# Fitting a nanobody to a patch of rings and charges

Covering an aromatic side chain can pay well, but covering a charged one costs water contacts that the binder has to replace. The site considered here, on a response regulatory domain-containing protein from the Patescibacteria group, poses both problems at once: its helices and loops mix tyrosines and phenylalanines with acids and arginines. The binder is a nanobody of 112 residues. Every structure and every effect on binding described here is computed, not measured.

Target sequence: MTKNPEKISRVILVIEDDEPTREAILWKLNKSGYQGDSAGDGIAGLEMLKQKQYSGVLLDLRMPRGDGYYFMEEKNKDQELKKVPVIVFSNFSQPEFVNRSLELGAKGYLVKAQHSVDQIVEELTNCLENGICSIDR

Starting nanobody: EVQLVESGGGLVQAGGSLRLSCVASGIDQYFHYQAWYRQPPGNERDWVATIGIGYPWYADSVKGRFTVSRDNAKNTLYLQMNSLEPEDTATYYCWDIWYEIWGQGTLVTVSS

Predicted structure:
């Protein structure tokens, strides 16, 4: 049997203001064969997105400076940056947040309370690699 | 400390108009997403409208009748309500995504 090509390393940007959550996700991404960069708010995240090529973005909505909607709205103004897929992970489960995120082009929406860190990384990588993207209620 | 204070509620005839205000204090120079919700008597709190840095968006039940806007210089969120119907009777609340806080609410009663 011929060996399949090695897993392609991908760089994922994690935009999350809570440092323990951010670090746990980055650790799990690294153990899963990805490289992770991080930012603590939407303004810093957008600056990083402009400076480096990412395979995808894991994006929190609630952040102190430049929230997740700020990030998506600004990203959508750039023809190249809007192509980078975004998966939202958020404590907000109300339809108005989910629906607006999808309208702004999010590929998936994960409610933090419904997932462990392992599950968030699994859902994220499945969405990016296979196009199977979860949209939680 | 951060506070949101709603005002402008009252009794109005069906077909009439009201403008609600939500004054924010203690908030930094950037407004995050802010929203209006309403709680009809005996019912759950329902989403009405949200404004961020782009265009605002609305619940289907109020589209074309309600307009949300914000004056950053006054740290004030507005809800202009036109063509009011008795079904719009509710306590109206403002909300801020970052602070996750509510105002005290302002009662709107629409009589037929």

Numbering is sequential along each chain and follows no antibody scheme. At the start, the binder's CDR1 loop lies by target P64, D67 and Y69, CDR2 by Y70, E73 and R100, and CDR3 by R62, F92 and F97. Framework residues Y37 and W47 meet target E96. Each step mutates the template, the best design so far, and is compared with it.

1. What does F31S+I97M do? Binder F31, in CDR1, has no consistent partner, while I97 in CDR3 rests against target Y69, F92 and F97. The pair is predicted to be beneficial and becomes the template. S31 also stays clear of the target, and M97 lies against target D67 and F92. A flexible methionine may fit more easily than a branched isoleucine, but either mutation could be responsible.

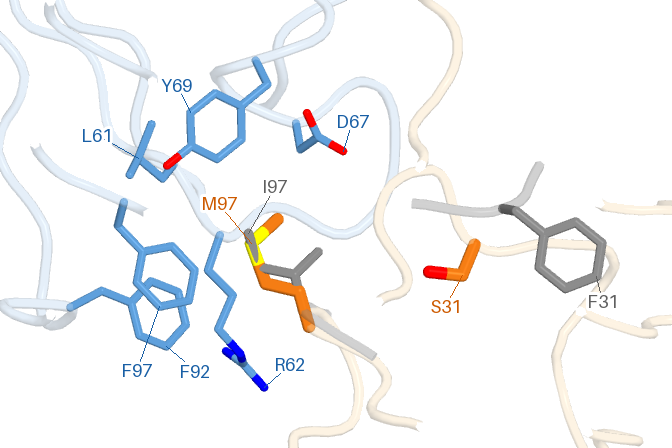
I97M and F31S near target D67, Y69, F92 and F97, with old side chains gray, new ones orange and target residues blue. In every panel, a dashed line is a polar contact in that particular model; the discussion ignores those that don't recur across predictions.

2. How does G54L+M97R fare? Binder G54, in CDR2, hydrogen-bonds through its backbone to target E73, and M97 touches target D67 and F92. Predicted affinity is far lower, and the template stays. The complex cannot be modelled reliably. Arginine may be costly to bury among the target's rings, though the leucine could also be at fault.

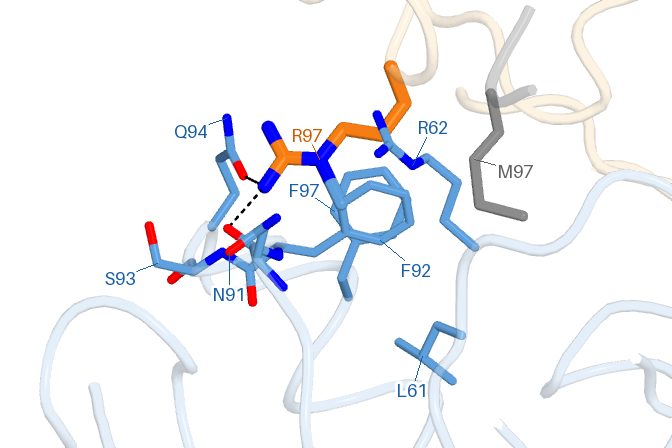
M97R near target R62, F92 and F97.

3. What about W57E+E100W? Binder W57, in CDR2, leans on target R100, and binder E100, in CDR3, forms a salt bridge with target R62. The calculation strongly disfavors the pair, which is dropped. No dependable binding geometry emerges. Losing a broad ring, losing the salt bridge, or both could account for that.

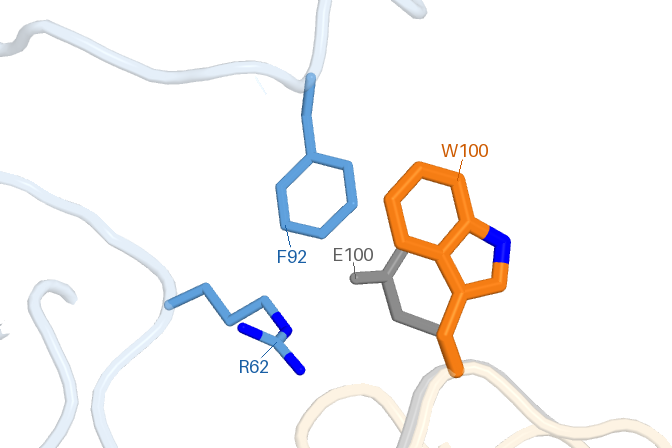
E100W beside target R62 and F92, with the variant laid onto the earlier design's pose.

4. What happens with Y33H? Binder Y33, in CDR1, sits against target Y69 and F97. The mutation is predicted to be neutral, so tyrosine stays. H33 hydrogen-bonds to target D67 and E73 and still touches Y69, but no longer F97. Its polar contacts plausibly make up for the smaller ring.

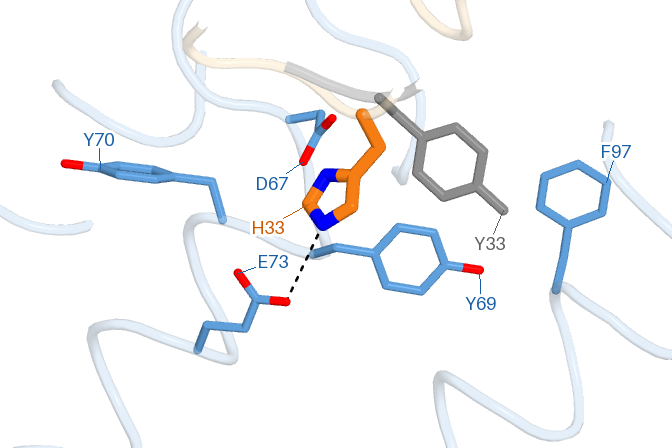
Y33H among target D67, Y69, E73 and F97.

5. Where does I53L+E100Y lead? Binder I53, in CDR2, touches target Y70, and E100 pairs with target R62. This design ranks far worse and is set aside. L53 keeps the Y70 contact, while Y100 lies against target R62 and F92 without a salt bridge. The missing charge is the likelier cause, although it is not tested alone.

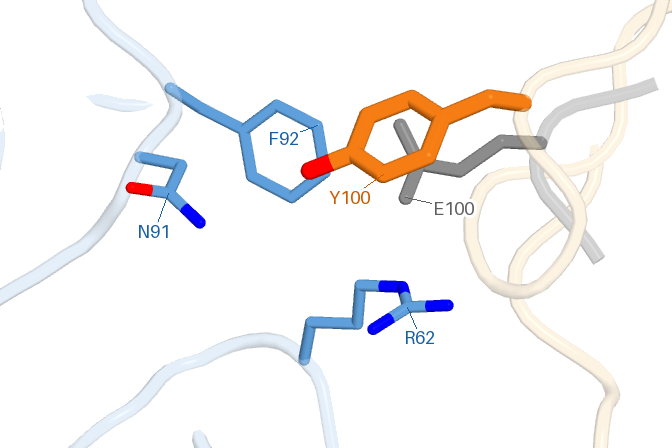
E100Y near target R62, N91 and F92.

6. How does CDR1 respond to H32I+Y33W? Binder H32 only grazes the target loop of R65, G66 and D67, while Y33 meets target Y69 and F97. The pair is predicted to be strongly deleterious and is discarded. The nanobody has no trustworthy placement, so contacts cannot say which mutation matters more.

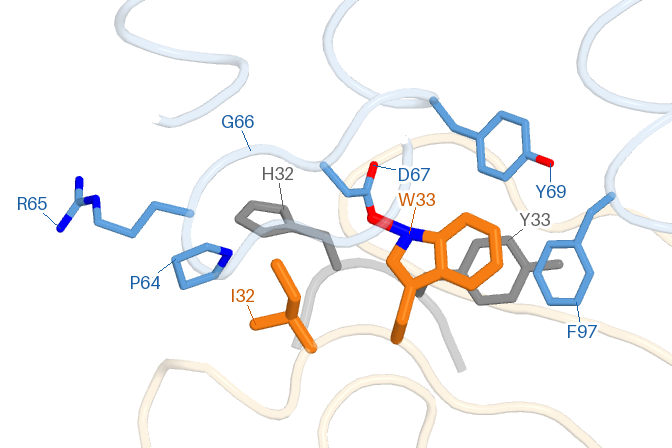
Y33W and H32I near target R65, G66, D67, Y69 and F97.

7. What does W98Y change? Binder W98, in CDR3, covers target R62, M63 and P64 and makes a backbone hydrogen bond to R62. Predicted affinity is lower, so tryptophan is retained. Y98 keeps all of those contacts, which leaves the drop without a clear explanation. The larger ring may simply cover this loop more fully.

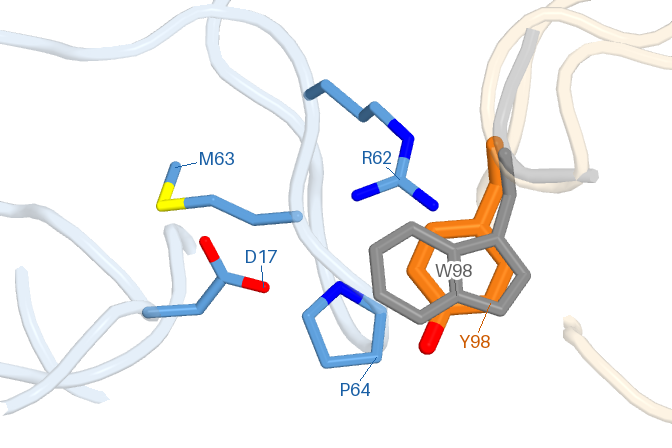
W98Y against target R62, M63 and P64.

8. How does G54A+E100Y compare? Binder G54 offers its backbone to target E73, and E100 offers its charge to target R62. The variant ranks far below the template and goes no further. A54 has no lasting contact, and Y100 touches target F92 but not R62. Step 5 also contains E100Y, which casts suspicion on the lost salt bridge, though the lost backbone bond may contribute.

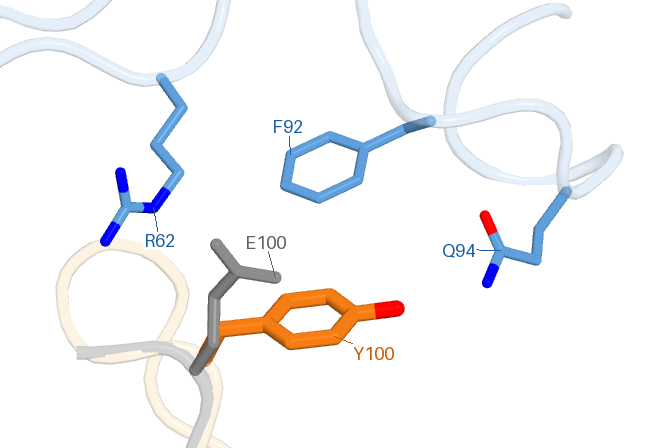
E100Y near target R62, F92 and Q94.

9. What comes of I53G+E100R? The template's I53 rests on target Y70, and its E100 is paired with target R62. The calculation heavily disfavors this combination, and the template is unchanged. The resulting structure is too uncertain to read. Arginine would put like charges together, and glycine removes a nonpolar side chain, so both are plausible liabilities.

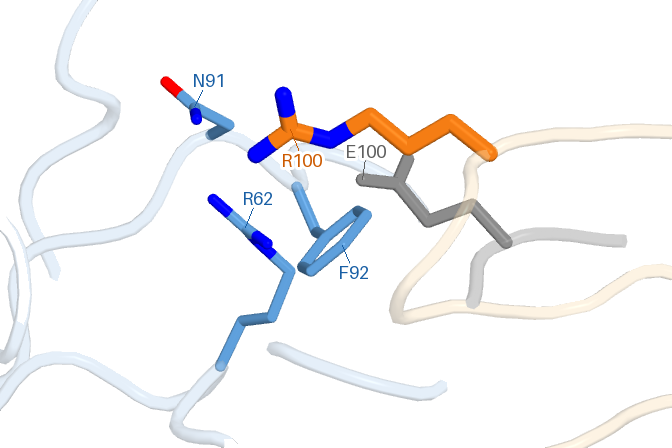
E100R near target R62, N91 and F92.

10. Does H32N make a difference? Binder H32 skims target R65, G66 and D67. Predicted affinity is about the same, and the mutation is not adopted. N32 brushes the same stretch just as lightly, suggesting that the histidine ring adds little in this template.

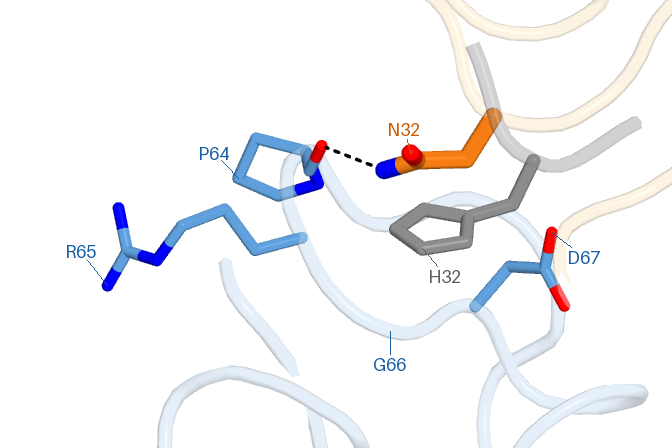
H32N beside target P64, R65, G66 and D67.

11. What is the effect of Y55I+E100F? Binder Y55, in CDR2, has only marginal contact with target E73 and R100, while binder E100 holds the salt bridge to target R62. The design ranks much worse and is left behind. It yields no credible complex. Every replacement of E100 so far has fared badly, which points to its charge, but each came with another mutation.

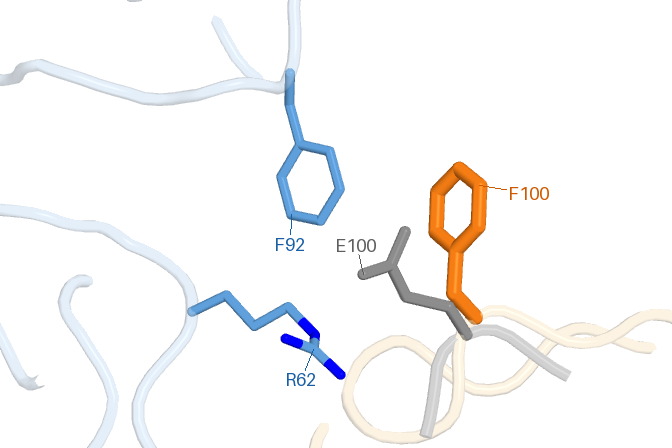
E100F near target R62 and F92.

12. And H32F? Binder H32 lies at the fringe of the target's R65–D67 loop. Predicted affinity falls sharply, so histidine remains. F32 presses against target R65 and G66, making more contact than before. Since asparagine is tolerated, the likely trouble is a bulky nonpolar ring next to a polar loop.

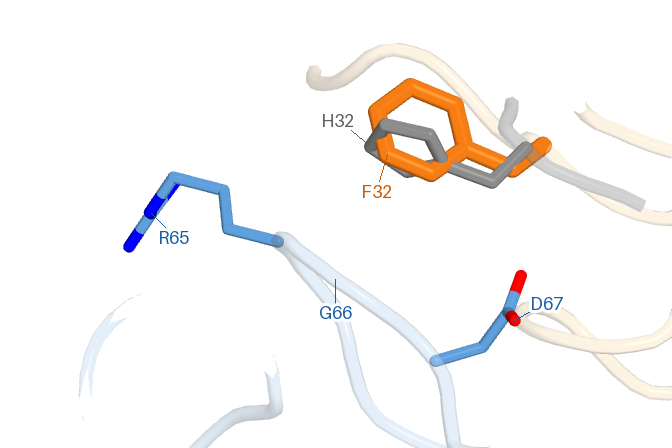
H32F against target R65, G66 and D67.

13. What follows from Y33F? Binder Y33 touches target Y69 and F97, and this mutation removes only its hydroxyl. It is predicted to be deleterious and is not kept. F33 contacts target L61, D67 and Y69, while binder M97 loses D67. Given the histidine result, a ring that can hydrogen-bond probably suits the neighborhood of that aspartate better.

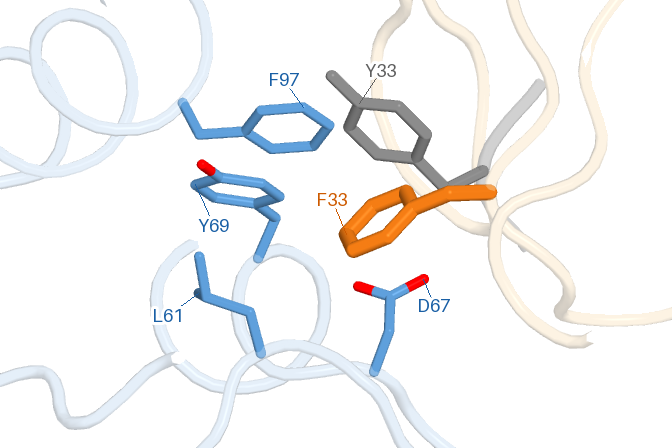
Y33F among target L61, D67, Y69 and F97.

14. How does Y33W do by itself? Again the starting point is binder Y33 against target Y69 and F97. The variant ranks worse, and tyrosine stays. W33 touches the same rings, so the contacts do not explain the loss, though its bulk may fit awkwardly. The drop is smaller than in step 6, implying that H32I adds harm there.

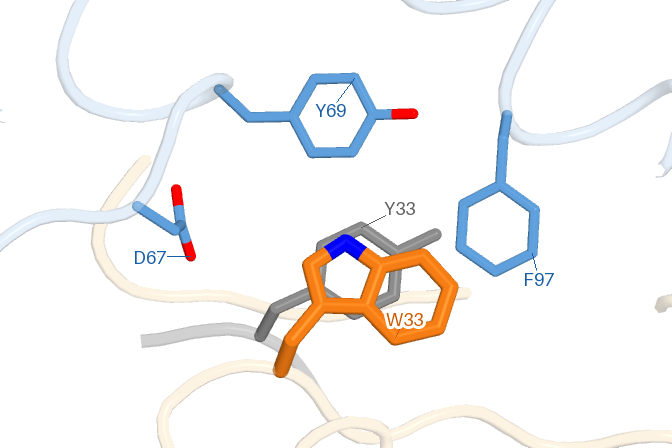
Y33W near target D67, Y69 and F97.

15. What does M97Y bring? Binder M97 lies against target D67 and F92. The calculation favors the mutation, and it becomes the new template. The nanobody shifts its pose. Y97 meets target F92, Q94, E96 and F97 and hydrogen-bonds to E96. Binder Y33 gains a hydrogen bond to the backbone of target L61, while binder W95 leaves the target phenylalanines. Tyrosine probably suits this spot by serving both the rings and the nearby acid.

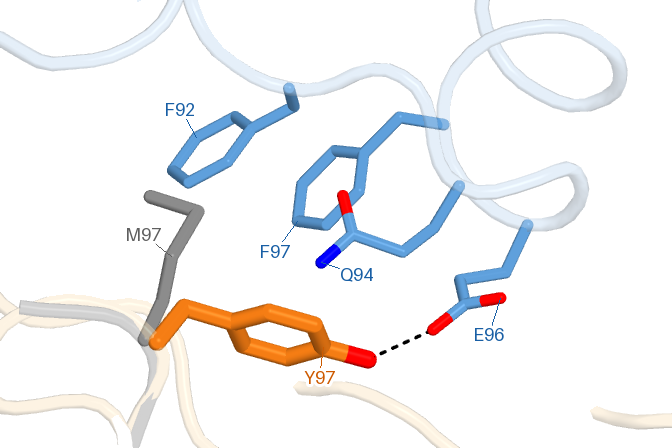
M97Y with target F92, Q94, E96 and F97, with the old binder laid onto the new pose.

16. How does the shifted interface take Y33L? Binder Y33 now nestles among target L61, D67, Y69, F92 and F97, hydrogen-bonding to D67 and the L61 backbone. The mutation is predicted to be strongly deleterious and is rejected. L33 keeps only D67 and Y69 as neighbors, and binder I53 and W57 lose contacts too. Leucine apparently lacks both the reach and the polarity this pocket calls for.

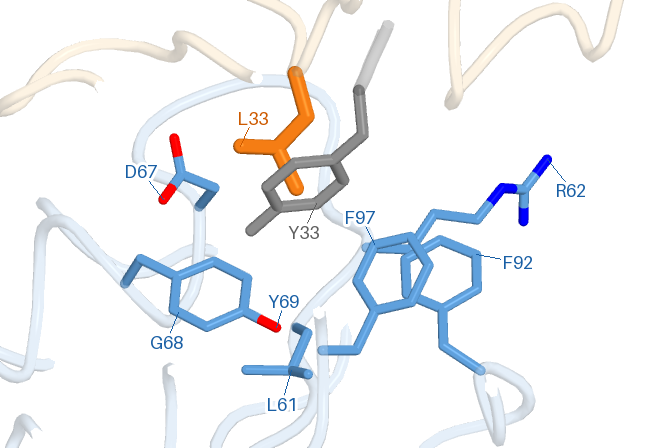
Y33L among target L61, D67, Y69, F92 and F97.

17. What results from Y97F+W98Q? Binder Y97 lies by the target phenylalanines and bonds to target E96, while W98 rests on target R62. Predicted affinity is much lower, so the template stands. Binder F97 keeps the ring contacts but loses E96, as does W57, and Q98 still touches R62. The missing hydroxyl and the missing tryptophan ring may each contribute.

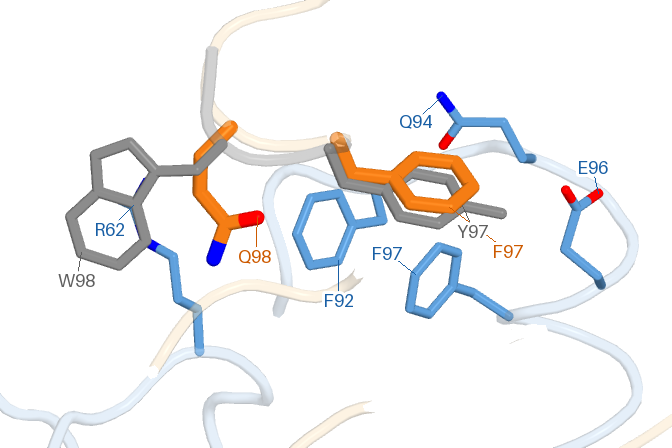
Y97F and W98Q near target R62, F92, E96 and F97.

18. What about H32S+G54V? In this template, binder H32 has no regular partner, and G54 just brushes target D67, Y70 and E73. The pair ranks better and is carried forward. S32 grazes target R62, and V54 settles against target Y70. Binder Y55 trades a backbone bond to target E73 for contact with Y70 and a hydrogen bond to E74. A snugger CDR2 may explain the gain, but the serine's share is unknown. The earlier substitutions at binder 54 had different partner mutations and preceded the pose shift, so they say little about valine here.

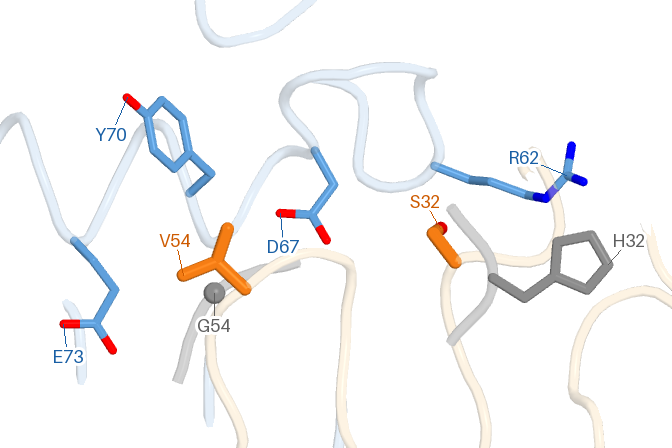
G54V and H32S near target R62, D67, Y70 and E73.

The best design overall carries F31S+H32S+G54V+I97Y. It ranks far better than the start, and its interface is predicted with confidence.

Final nanobody: EVQLVESGGGLVQAGGSLRLSCVASGIDQYSSYQAWYRQPPGNERDWVATIGIVYPWYADSVKGRFTVSRDNAKNTLYLQMNSLEPEDTATYYCWDYWYEIWGQGTLVTVSS

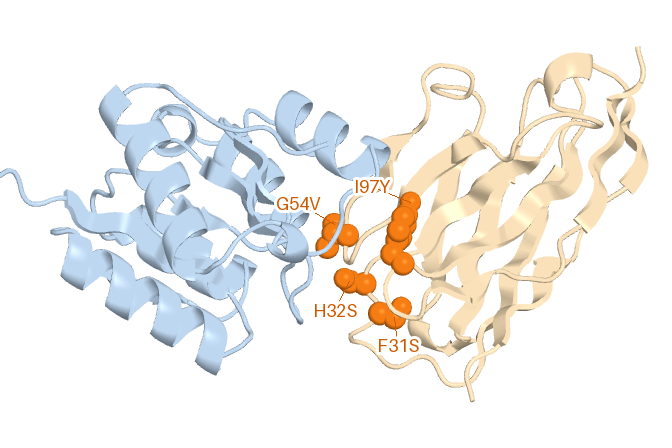
The whole final complex, with the target pale blue, the binder pale orange and the side chains that differ from the start as orange spheres.

## What this target wants from a binder

The predictions favor rings with polar tips at the center of the interface. Tyrosine at binder 33 reaches target Y69, F92 and F97 while bonding to D67 and the L61 backbone. Histidine matches it in the earlier pose, whereas phenylalanine, tryptophan and leucine rank worse where tried. Tyrosine at binder 97 similarly joins the target phenylalanines to a hydrogen bond with E96.

Around that core, the models favor tryptophan at binder 98, against target R62. In CDR2, nonpolar I53 lies along the target's P64–D67 loop and V54 meets Y70. Binder Y55 bonds to target E74 and K77, and W57 spans target Y69, E96, F97 and R100. Framework Y37 and W47 also meet target E96. These CDR2 and framework roles come from the modelled contacts, as none is tested alone.

The calculations favor a small or polar residue at binder 32 and disfavor a bulky nonpolar one. They also argue for keeping glutamate at binder 100, with caution: it is never replaced alone, and its salt bridge to target R62 is not among the final contacts. Above all, they disfavor stripping the hydrogen-bonding groups from rings that sit beside this target's acids.